Helix, Loop and Strand: A Minibinder on an L,D-TPase Catalytic Domain, Swap by Swap

The surface covered here is mostly the exposed edge and face of β-strands, rich in greasy side chains and open backbone, with an arginine and a lysine at one end and a short helix at the other. It belongs to the L,D-TPase catalytic domain-containing protein from Mastigocoleus. L,D-transpeptidases cross-link peptidoglycan in bacterial cell walls. The structures and binding effects described here all come from computation; none has been measured.

Target sequence: MKKIICHAFGSNSATACAALLVGLTTLLYSSPKVSTAEAHAVAKSNTVTPRRRIEIDLSDQVLRAWDGKTIVYMMPVSTGKRSTPTPTGKYRVQTKLRSTRMRGDGYDIANVPYTMYYHGGYAIHGAPWRKNFNVPGSHGCVNLSVKHAQMLYQWARVGTPVIVKR

Starting minibinder sequence: MKLSPETENKIKEAIYKYLKKKGKPFMPSDDKNFQKVLEELKKYGSPEKAVEAAVKVWEKIEKQ

The predicted pose of the binder on its target:
């Protein structure tokens, strides 16, 4: 699919090595040489809680942010239009960029705010150019208002599940 | 006192559908009116009655 990689990392792609700061793995092994009892307690306390997740409902064009069983945010989105659909699936936040350049087939946008890549070139991000939400309209990424993107960016972590469903 | 998370989510969905039709945003964790709505809905005798009343209670509090 030509549109699967809809966004490239900008000229600052050296930040890709920051993904080696996989906090989840480091947190799991953050206490080497700890006694067996302490290692078990540390391992239990260092497991990433799966309470937070992001669900994107393509049919309703809404993003739901969950904390356990509780919906904490319900944000209007604009996802991929029919010709450039947002793929369904279960993913995780891979990279967070306060600002990034996004380039793809037919677009080149500087300073895209609060970007969270979750599947190849697909990201959730702020879209200051977009006037309307709750309707598909993007090249495949999940567009939020800048205010909502900032809120979600501050709330989510690398490793946060991202579920895209109809 | 306490509405279950499931009941609160149903209330959120009902209010979201209402607000979406009016072109208004809904951010339940940050919405002061929503917290007042939840406190009022706790006075209803059942989760079903609370969900049924959600939009009317929202409208009442929104006008304040």

In the starting model, the binder's first helix and the loop after it do the work. On the helix, P5 rests against target K69, N9 and K12 hydrogen-bond to the backbone of target I71 (N9 also to that of K69), and E13 forms a salt bridge with target R64. Y16 covers target V62 and M74 and hydrogen-bonds to N134, while K20 reaches the backbone of target D60. In the loop, M27 covers target Y73, M75, H148 and M151, P28 sits against M74, and S29 pairs backbone to backbone with V72. Each candidate below changes the running best, which is the starting design at first.

Candidate 1. What happens when helix residue E13 keeps its shape but gives up its charge, E13->Q? Result: predicted affinity is lower, and the starting design stays the running best. E13 made a salt bridge with target R64; Q13 keeps only a hydrogen bond to it. The likely reason is charge: neutral glutamine attracts arginine less strongly than glutamate does.

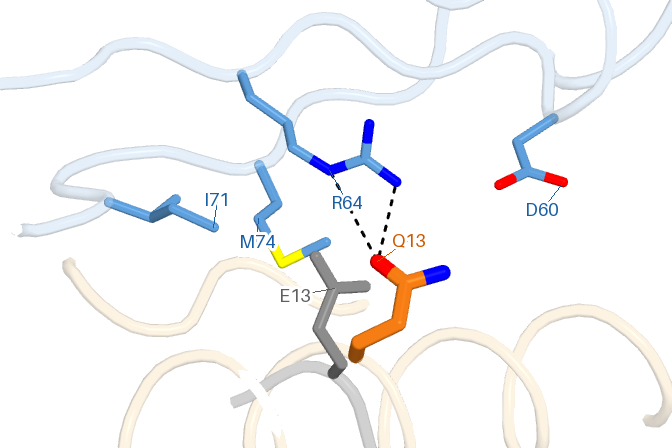
Close-up of E13->Q near target D60, R64, I71 and M74, with the old side chain gray, the new one orange and target residues blue. Throughout, dashed lines are the polar contacts of just the one model drawn; a bond that most other predictions lack is treated as absent in the text.

Candidate 2. Can two neighbors on the helix both be trimmed, K12->A and E13->D? Result: the pair is computed to be strongly unfavorable and is not kept. K12 had bonded to the backbone of target I71 and E13 to R64. The model finds no reliable placement for the new complex, so its contacts cannot be read. Aspartate keeps the charge but is shorter, which may hinder its reach to R64; the pair cannot show which swap does the harm.

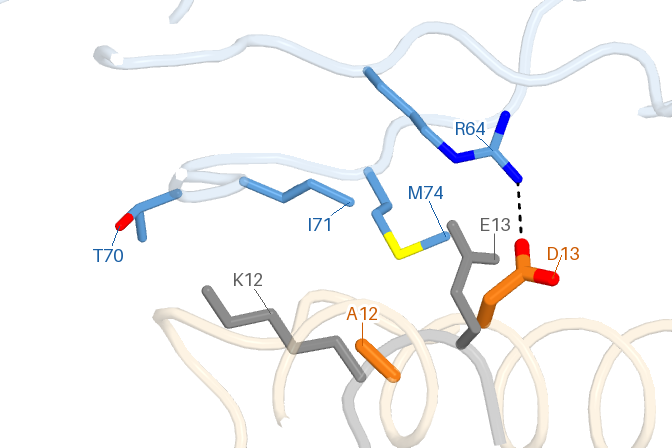
Close-up of E13->D and K12->A beside target R64, T70, I71 and M74.

Candidate 3. How does the binder respond to a new charge on the helix and a new hydroxyl in the loop, N9->D with F26->Y? Result: the modelled interaction gets much weaker, and neither swap is carried forward. N9 had hydrogen-bonded to the backbone of target K69 and I71, while F26 only skimmed M74. The new complex again lacks a dependable pose, so the contacts do not explain the drop or divide the blame.

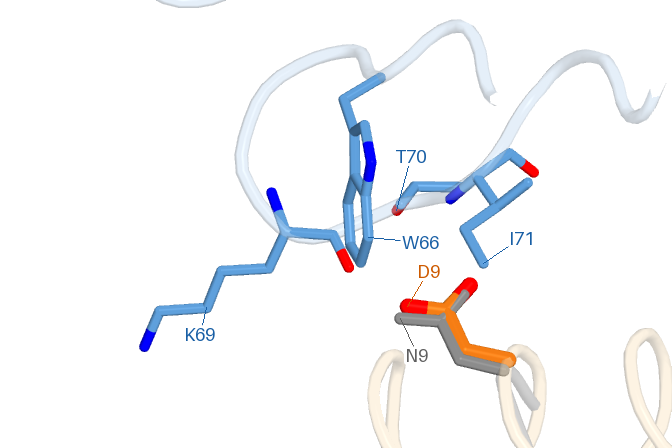
Close-up of N9->D, laid onto the earlier design's pose, near target W66, K69, T70 and I71.

Candidate 4. Does a long, greasy side chain suit position 12, K12->M? Result: it is predicted to bind worse, so K12 remains. The lysine's hydrogen bond to the backbone of target I71 is the known starting contact. What M12 does instead is unclear, because the model does not settle on a trustworthy pose, and the contacts leave the result unexplained.

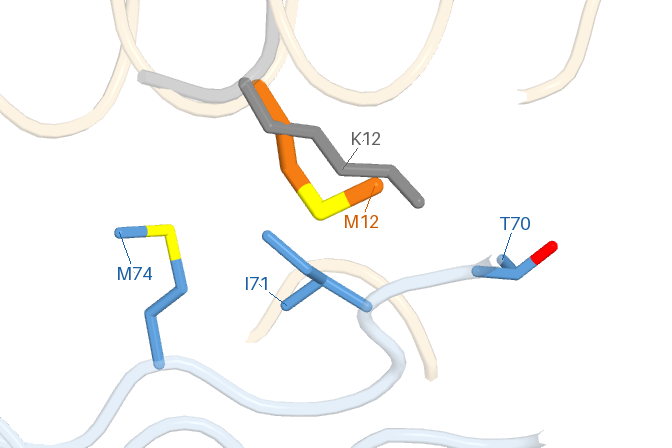
Close-up of K12->M with target T70, I71 and M74.

Candidate 5. What if the loop loses a proline, P25->A? Result: predicted affinity is higher, and A25 joins the running best. P25 had no lasting contact with the target, whereas A25 rests against target M75 and H148. Next door, F26 gains a backbone-to-backbone hydrogen bond with M74. Alanine's smaller size may let the loop sit closer to the strand.

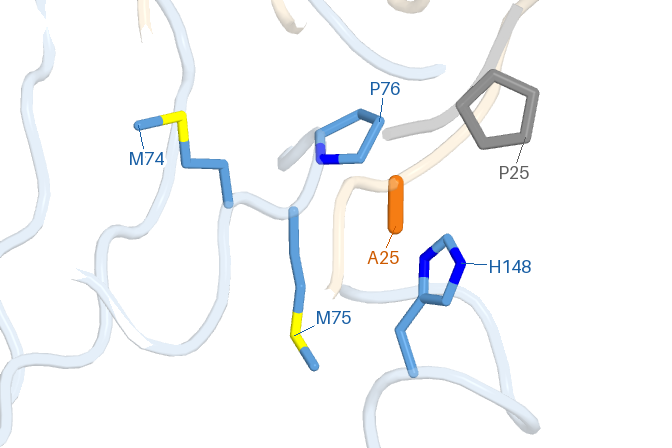
Close-up of P25->A near target M74, M75, P76 and H148.

Candidate 6. Can histidine stand in for the helix glutamate while the loop takes a tyrosine, E13->H and F26->Y? Result: the combination is predicted to bind far worse and is dropped. E13's salt bridge with target R64 becomes a hydrogen bond from H13, which still touches R64 and M74. F26 loses its backbone bond to M74, and Y26 merely grazes that residue. P5 gains contact with K69, but P28 leaves V72. Losing the negative charge opposite R64 probably hurts, though the tyrosine may share the blame.

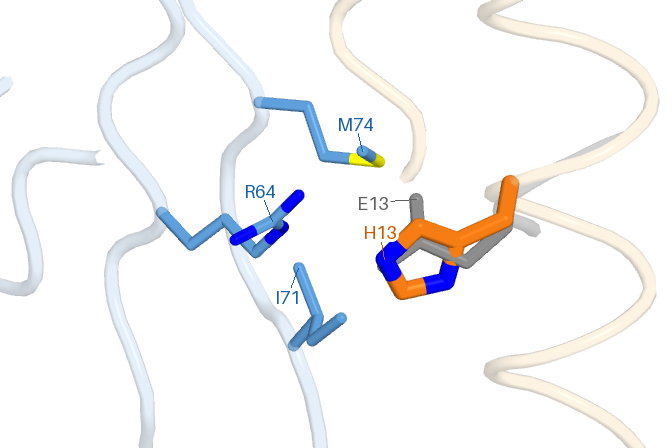
Close-up of E13->H beside target R64, I71 and M74.

Candidate 7. How does a branched, greasy residue fare at position 12, paired with a charge removal in the loop, K12->L and K24->Q? Result: the pair is computed to be favorable, and both swaps are carried forward. K12's hydrogen bond to the backbone of target I71 gives way to L12 lying against I71 and M74. K24 had only skimmed P76, and Q24 has no lasting contact. E13 now also touches I71 and P28 meets Y73, while F26's backbone bond to M74 and the M27–Y73 and P28–V72 contacts disappear. Leucine's apolar surface likely suits I71 and M74, but the two swaps were not separated.

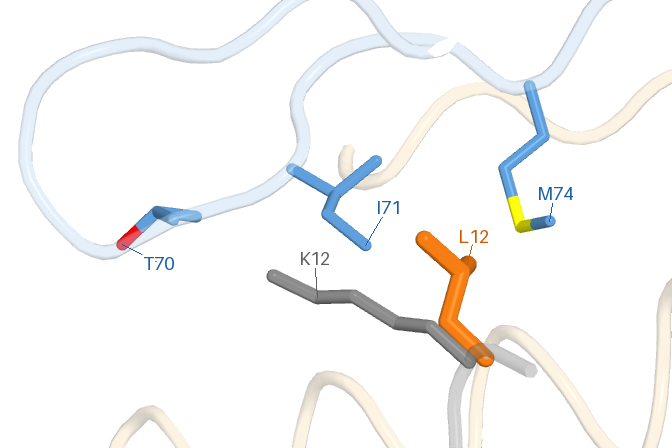
Close-up of K12->L near target T70, I71 and M74.

Candidate 8. Is there room for a longer side chain at the new loop alanine, A25->M? Result: predicted affinity is far lower, and A25 stays. A25 lightly touched target P76, N134 and H148; M25 lies more firmly against H148. That extra contact does not rescue the design, perhaps because methionine is too large for this spot.

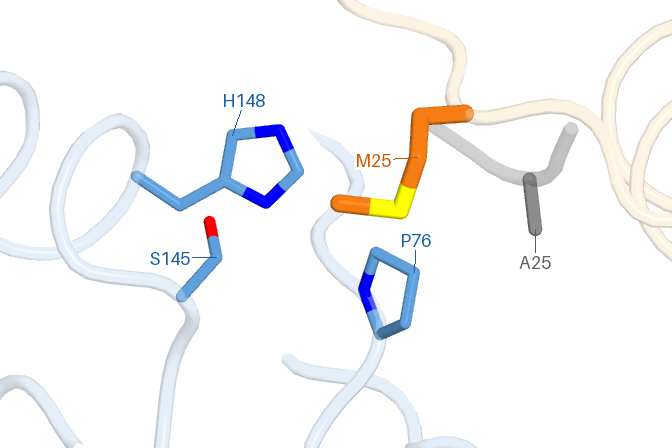
Close-up of A25->M near target P76, S145 and H148, with the old binder laid onto the new pose.

Candidate 9. Can an aliphatic side chain replace the loop's aromatic one, F26->L? Result: the modelled interaction gets much weaker, so F26 is retained. F26 had covered target M75, H148 and M151; L26 only brushes M74, and E13 loses its contact with I71. Leucine is greasy too, but it probably fills less of this apolar patch than the larger aromatic ring.

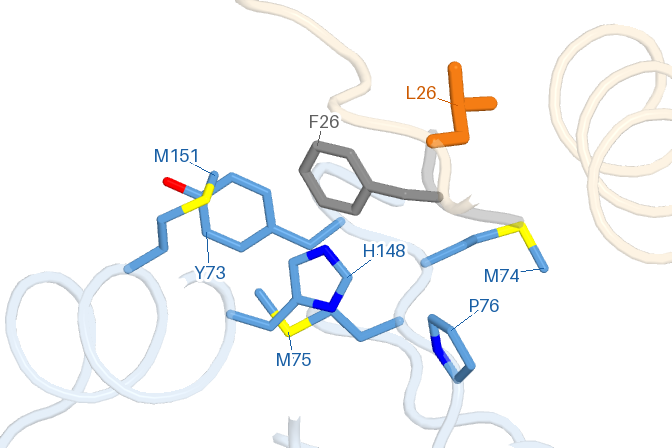
Close-up of F26->L among target Y73, M74, M75, P76, H148 and M151.

Candidate 10. Does a branched side chain fit at position 25, A25->L? Result: it is computed to be strongly unfavorable, leaving the running best unchanged. L25 presses against target H148, where A25 made only light contact. S29 gains a hydrogen bond to the backbone of V72, but E13 leaves I71 and K20 loses its bond to the backbone of D60. Leucine's bulk may shift the binder enough to cost those helix contacts.

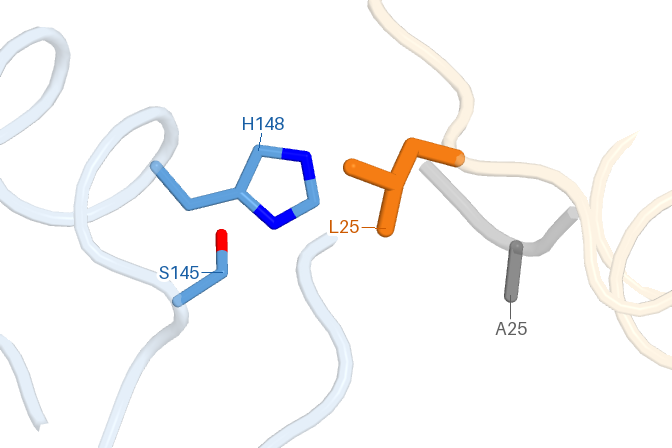
Close-up of A25->L near target S145 and H148, with the old binder laid onto the new pose.

Candidate 11. What does a still smaller greasy residue do at position 26, F26->V? Result: the swap is predicted to bind far worse and is set aside. F26's cover over target M75, H148 and M151 shrinks to faint contact with M74, P76 and H148. S29 adds a hydrogen bond to the backbone of V72, without making up the difference. Valine is probably too small to replace the ring.

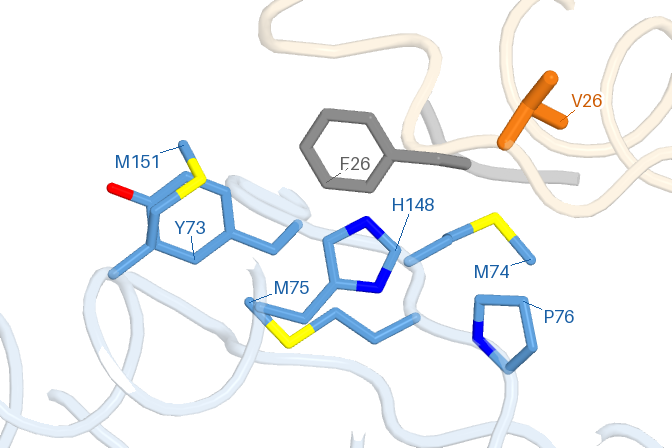
Close-up of F26->V with target Y73, M74, M75, P76, H148 and M151.

Candidate 12. Can position 25 take a ring while a distant lysine on the third helix becomes acidic, A25->H and K49->E? Result: predicted affinity drops sharply, and neither swap is kept. H25 grazes target P76 and N134 but no longer reaches H148. Position 49 has no lasting target contact before or after. Histidine's size may be the problem, though the pairing leaves this uncertain.

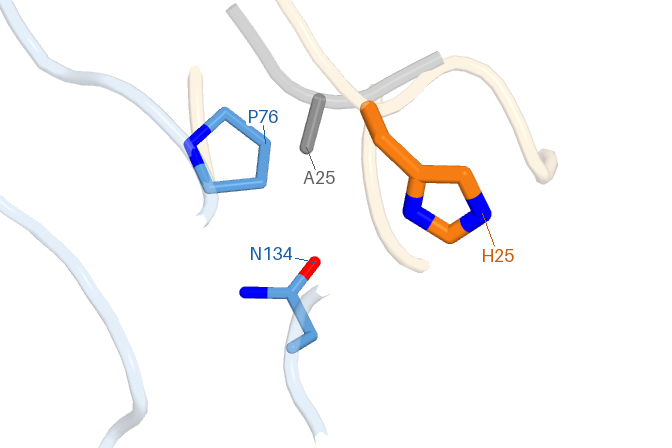
Close-up of A25->H beside target P76 and N134.

Candidate 13. What if the lysine near the end of the first helix becomes aromatic, K20->Y? Result: the modelled interaction is much weaker, so K20 stays. The lysine hydrogen-bonded to the backbone of target D60 and lay against N134. With Y20 the model gives no dependable pose. Loss of the positive charge is one possible cause, but the contacts cannot confirm it.

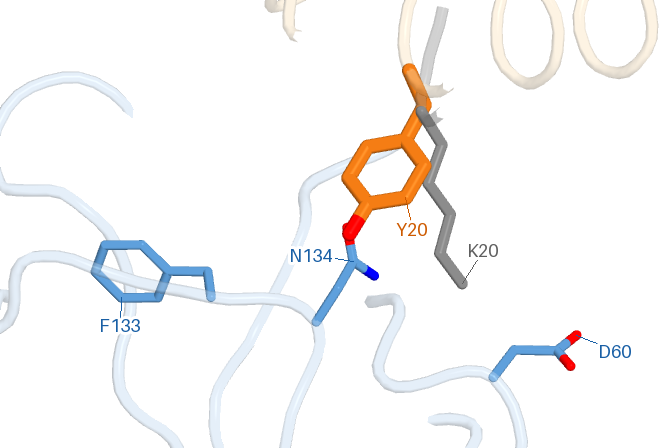
Close-up of K20->Y near target D60, F133 and N134.

Candidate 14. Can the helix do without charge at two positions, E13->A and K20->Q? Result: this pair is computed to be highly unfavorable and goes no further. E13 loses its salt bridge with target R64 and its contact with I71, leaving A13 just touching M74. Q20 stays against N134 but gives up the bond to the backbone of D60. S29 gains a hydrogen bond to the backbone of V72. Alanine has no charge to offer R64, a likely part of the loss, but the separate effects are unknown.

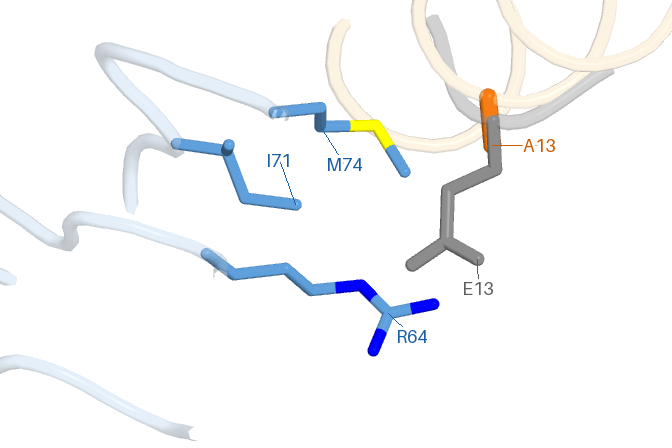
Close-up of E13->A with target R64, I71 and M74.

Candidate 15. Will a small polar side chain work at position 26, F26->N? Result: it is predicted to bind worse, and F26 remains. N26 only skims target P76 in place of F26's contacts with M75, H148 and M151. M27 moves onto Y73 and M75, while E13 loses I71, P28 loses Y73 and S29 loses its backbone pairing with V72. Polar asparagine is probably a poor match for this greasy patch.

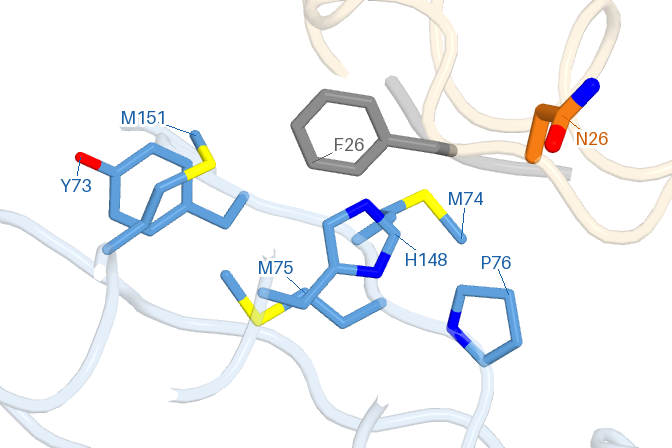
Close-up of F26->N among target Y73, M74, M75, P76, H148 and M151.

Candidate 16. Can the neighboring loop methionine be shortened and branched, M27->V? Result: predicted affinity is far lower, so the swap is rejected. M27's backbone-to-backbone hydrogen bond with target M74 vanishes, although V27 touches Y73 and H148. Y16 gains P76 and S29 gains a bond to the backbone of V72, while E13 leaves I71. Losing the backbone bond may outweigh the new contacts.

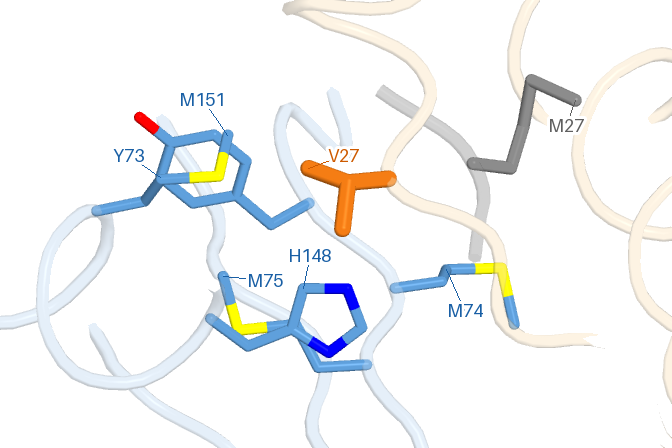
Close-up of M27->V near target Y73, M74, M75, H148 and M151.

Candidate 17. What does replacing the loop's other proline with a small polar residue do, P28->S? Result: the modelled interaction gets much stronger, and S28 enters the running best. Both residues rest against target Y73, and K20 even loses its hydrogen bond to the backbone of D60. The listed contacts therefore do not explain the size of the gain.

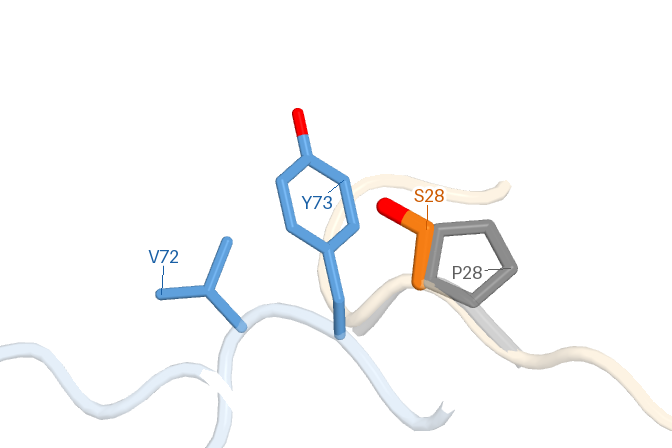
Close-up of P28->S beside target V72 and Y73.

Candidate 18. Would two aliphatic residues serve the loop better, F26->I and S28->L? Result: together they are predicted to bind far worse, and both are discarded. F26 had covered target Y73, M75, H148 and M151; I26 touches P76 and H148. L28 keeps Y73 and adds M151. The lost aromatic surface at position 26 is a likely contributor, but the effect of L28 alone is unknown.

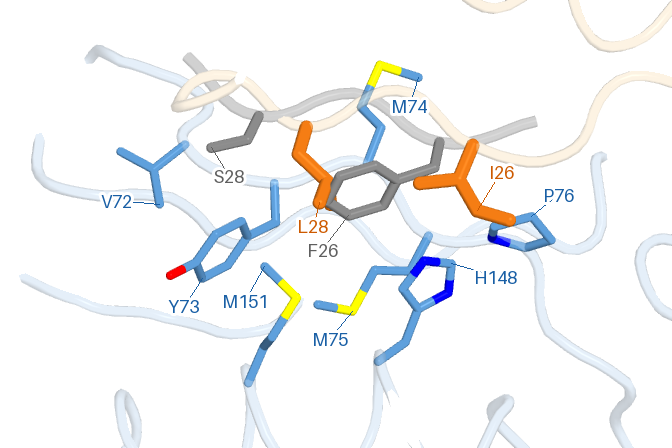
Close-up of F26->I and S28->L with target V72, Y73, M74, M75, P76, H148 and M151.

Candidate 19. Does charge matter at a helix position away from the main contacts, E6->N? Result: predicted affinity is essentially unchanged, so E6 stays. Neither side chain makes a lasting contact with the target, which fits the flat outcome.

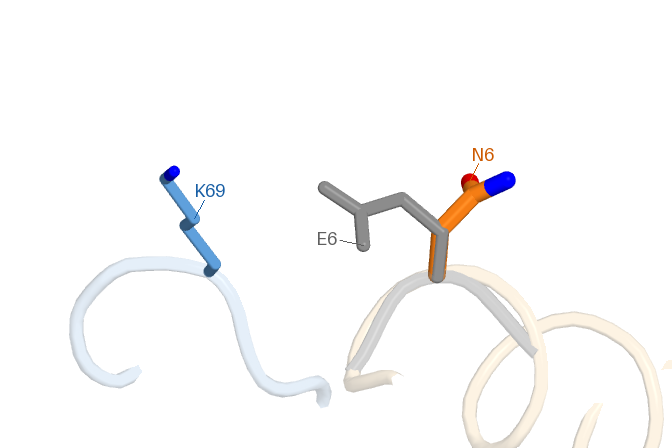
Close-up of E6->N near target K69.

The overall best is the running best from candidate 17. It carries K12->L, K24->Q, P25->A and P28->S, and is predicted to bind far better than the starting design.

Final minibinder sequence: MKLSPETENKILEAIYKYLKKKGQAFMSSDDKNFQKVLEELKKYGSPEKAVEAAVKVWEKIEKQ

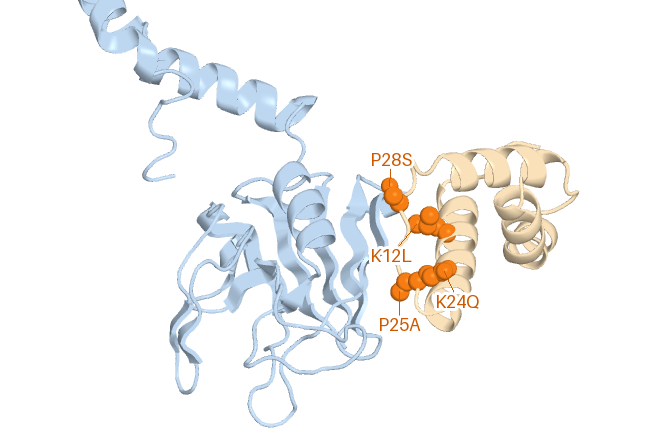
The whole final complex, with the target pale blue, the binder pale orange and the side chains that differ from the start as orange spheres.

What this target wants from a binder

The predictions favor a helix that meets the target's strands with both charge and grease. Position 13 calls for glutamate facing target R64: glutamine alone does worse, and aspartate, histidine and alanine all appear in losing pairs. Position 12 favors leucine against target I71 and M74, with the caveat that it arrived alongside K24->Q. Methionine fared worse there in the starting design, so greasiness alone is not enough. Lysine looks preferable at position 20, yet its bond to the backbone of D60 is absent from the best design, so that bond does not seem essential.

In the loop, position 26 wants phenylalanine over target Y73, M75, H148 and M151. Leucine, valine and asparagine each lose on their own; tyrosine and isoleucine lose only in pairs, so their own effects are less certain. Position 25 favors small alanine over proline, and methionine or leucine there is best avoided. Methionine at 27 is preferred to valine, and serine at 28 to proline, for reasons the contacts leave open. N9, Y16 and S29 hold useful contacts in the final model, but N9 was changed only in a pair and the other two never were, so keeping them is the cautious choice.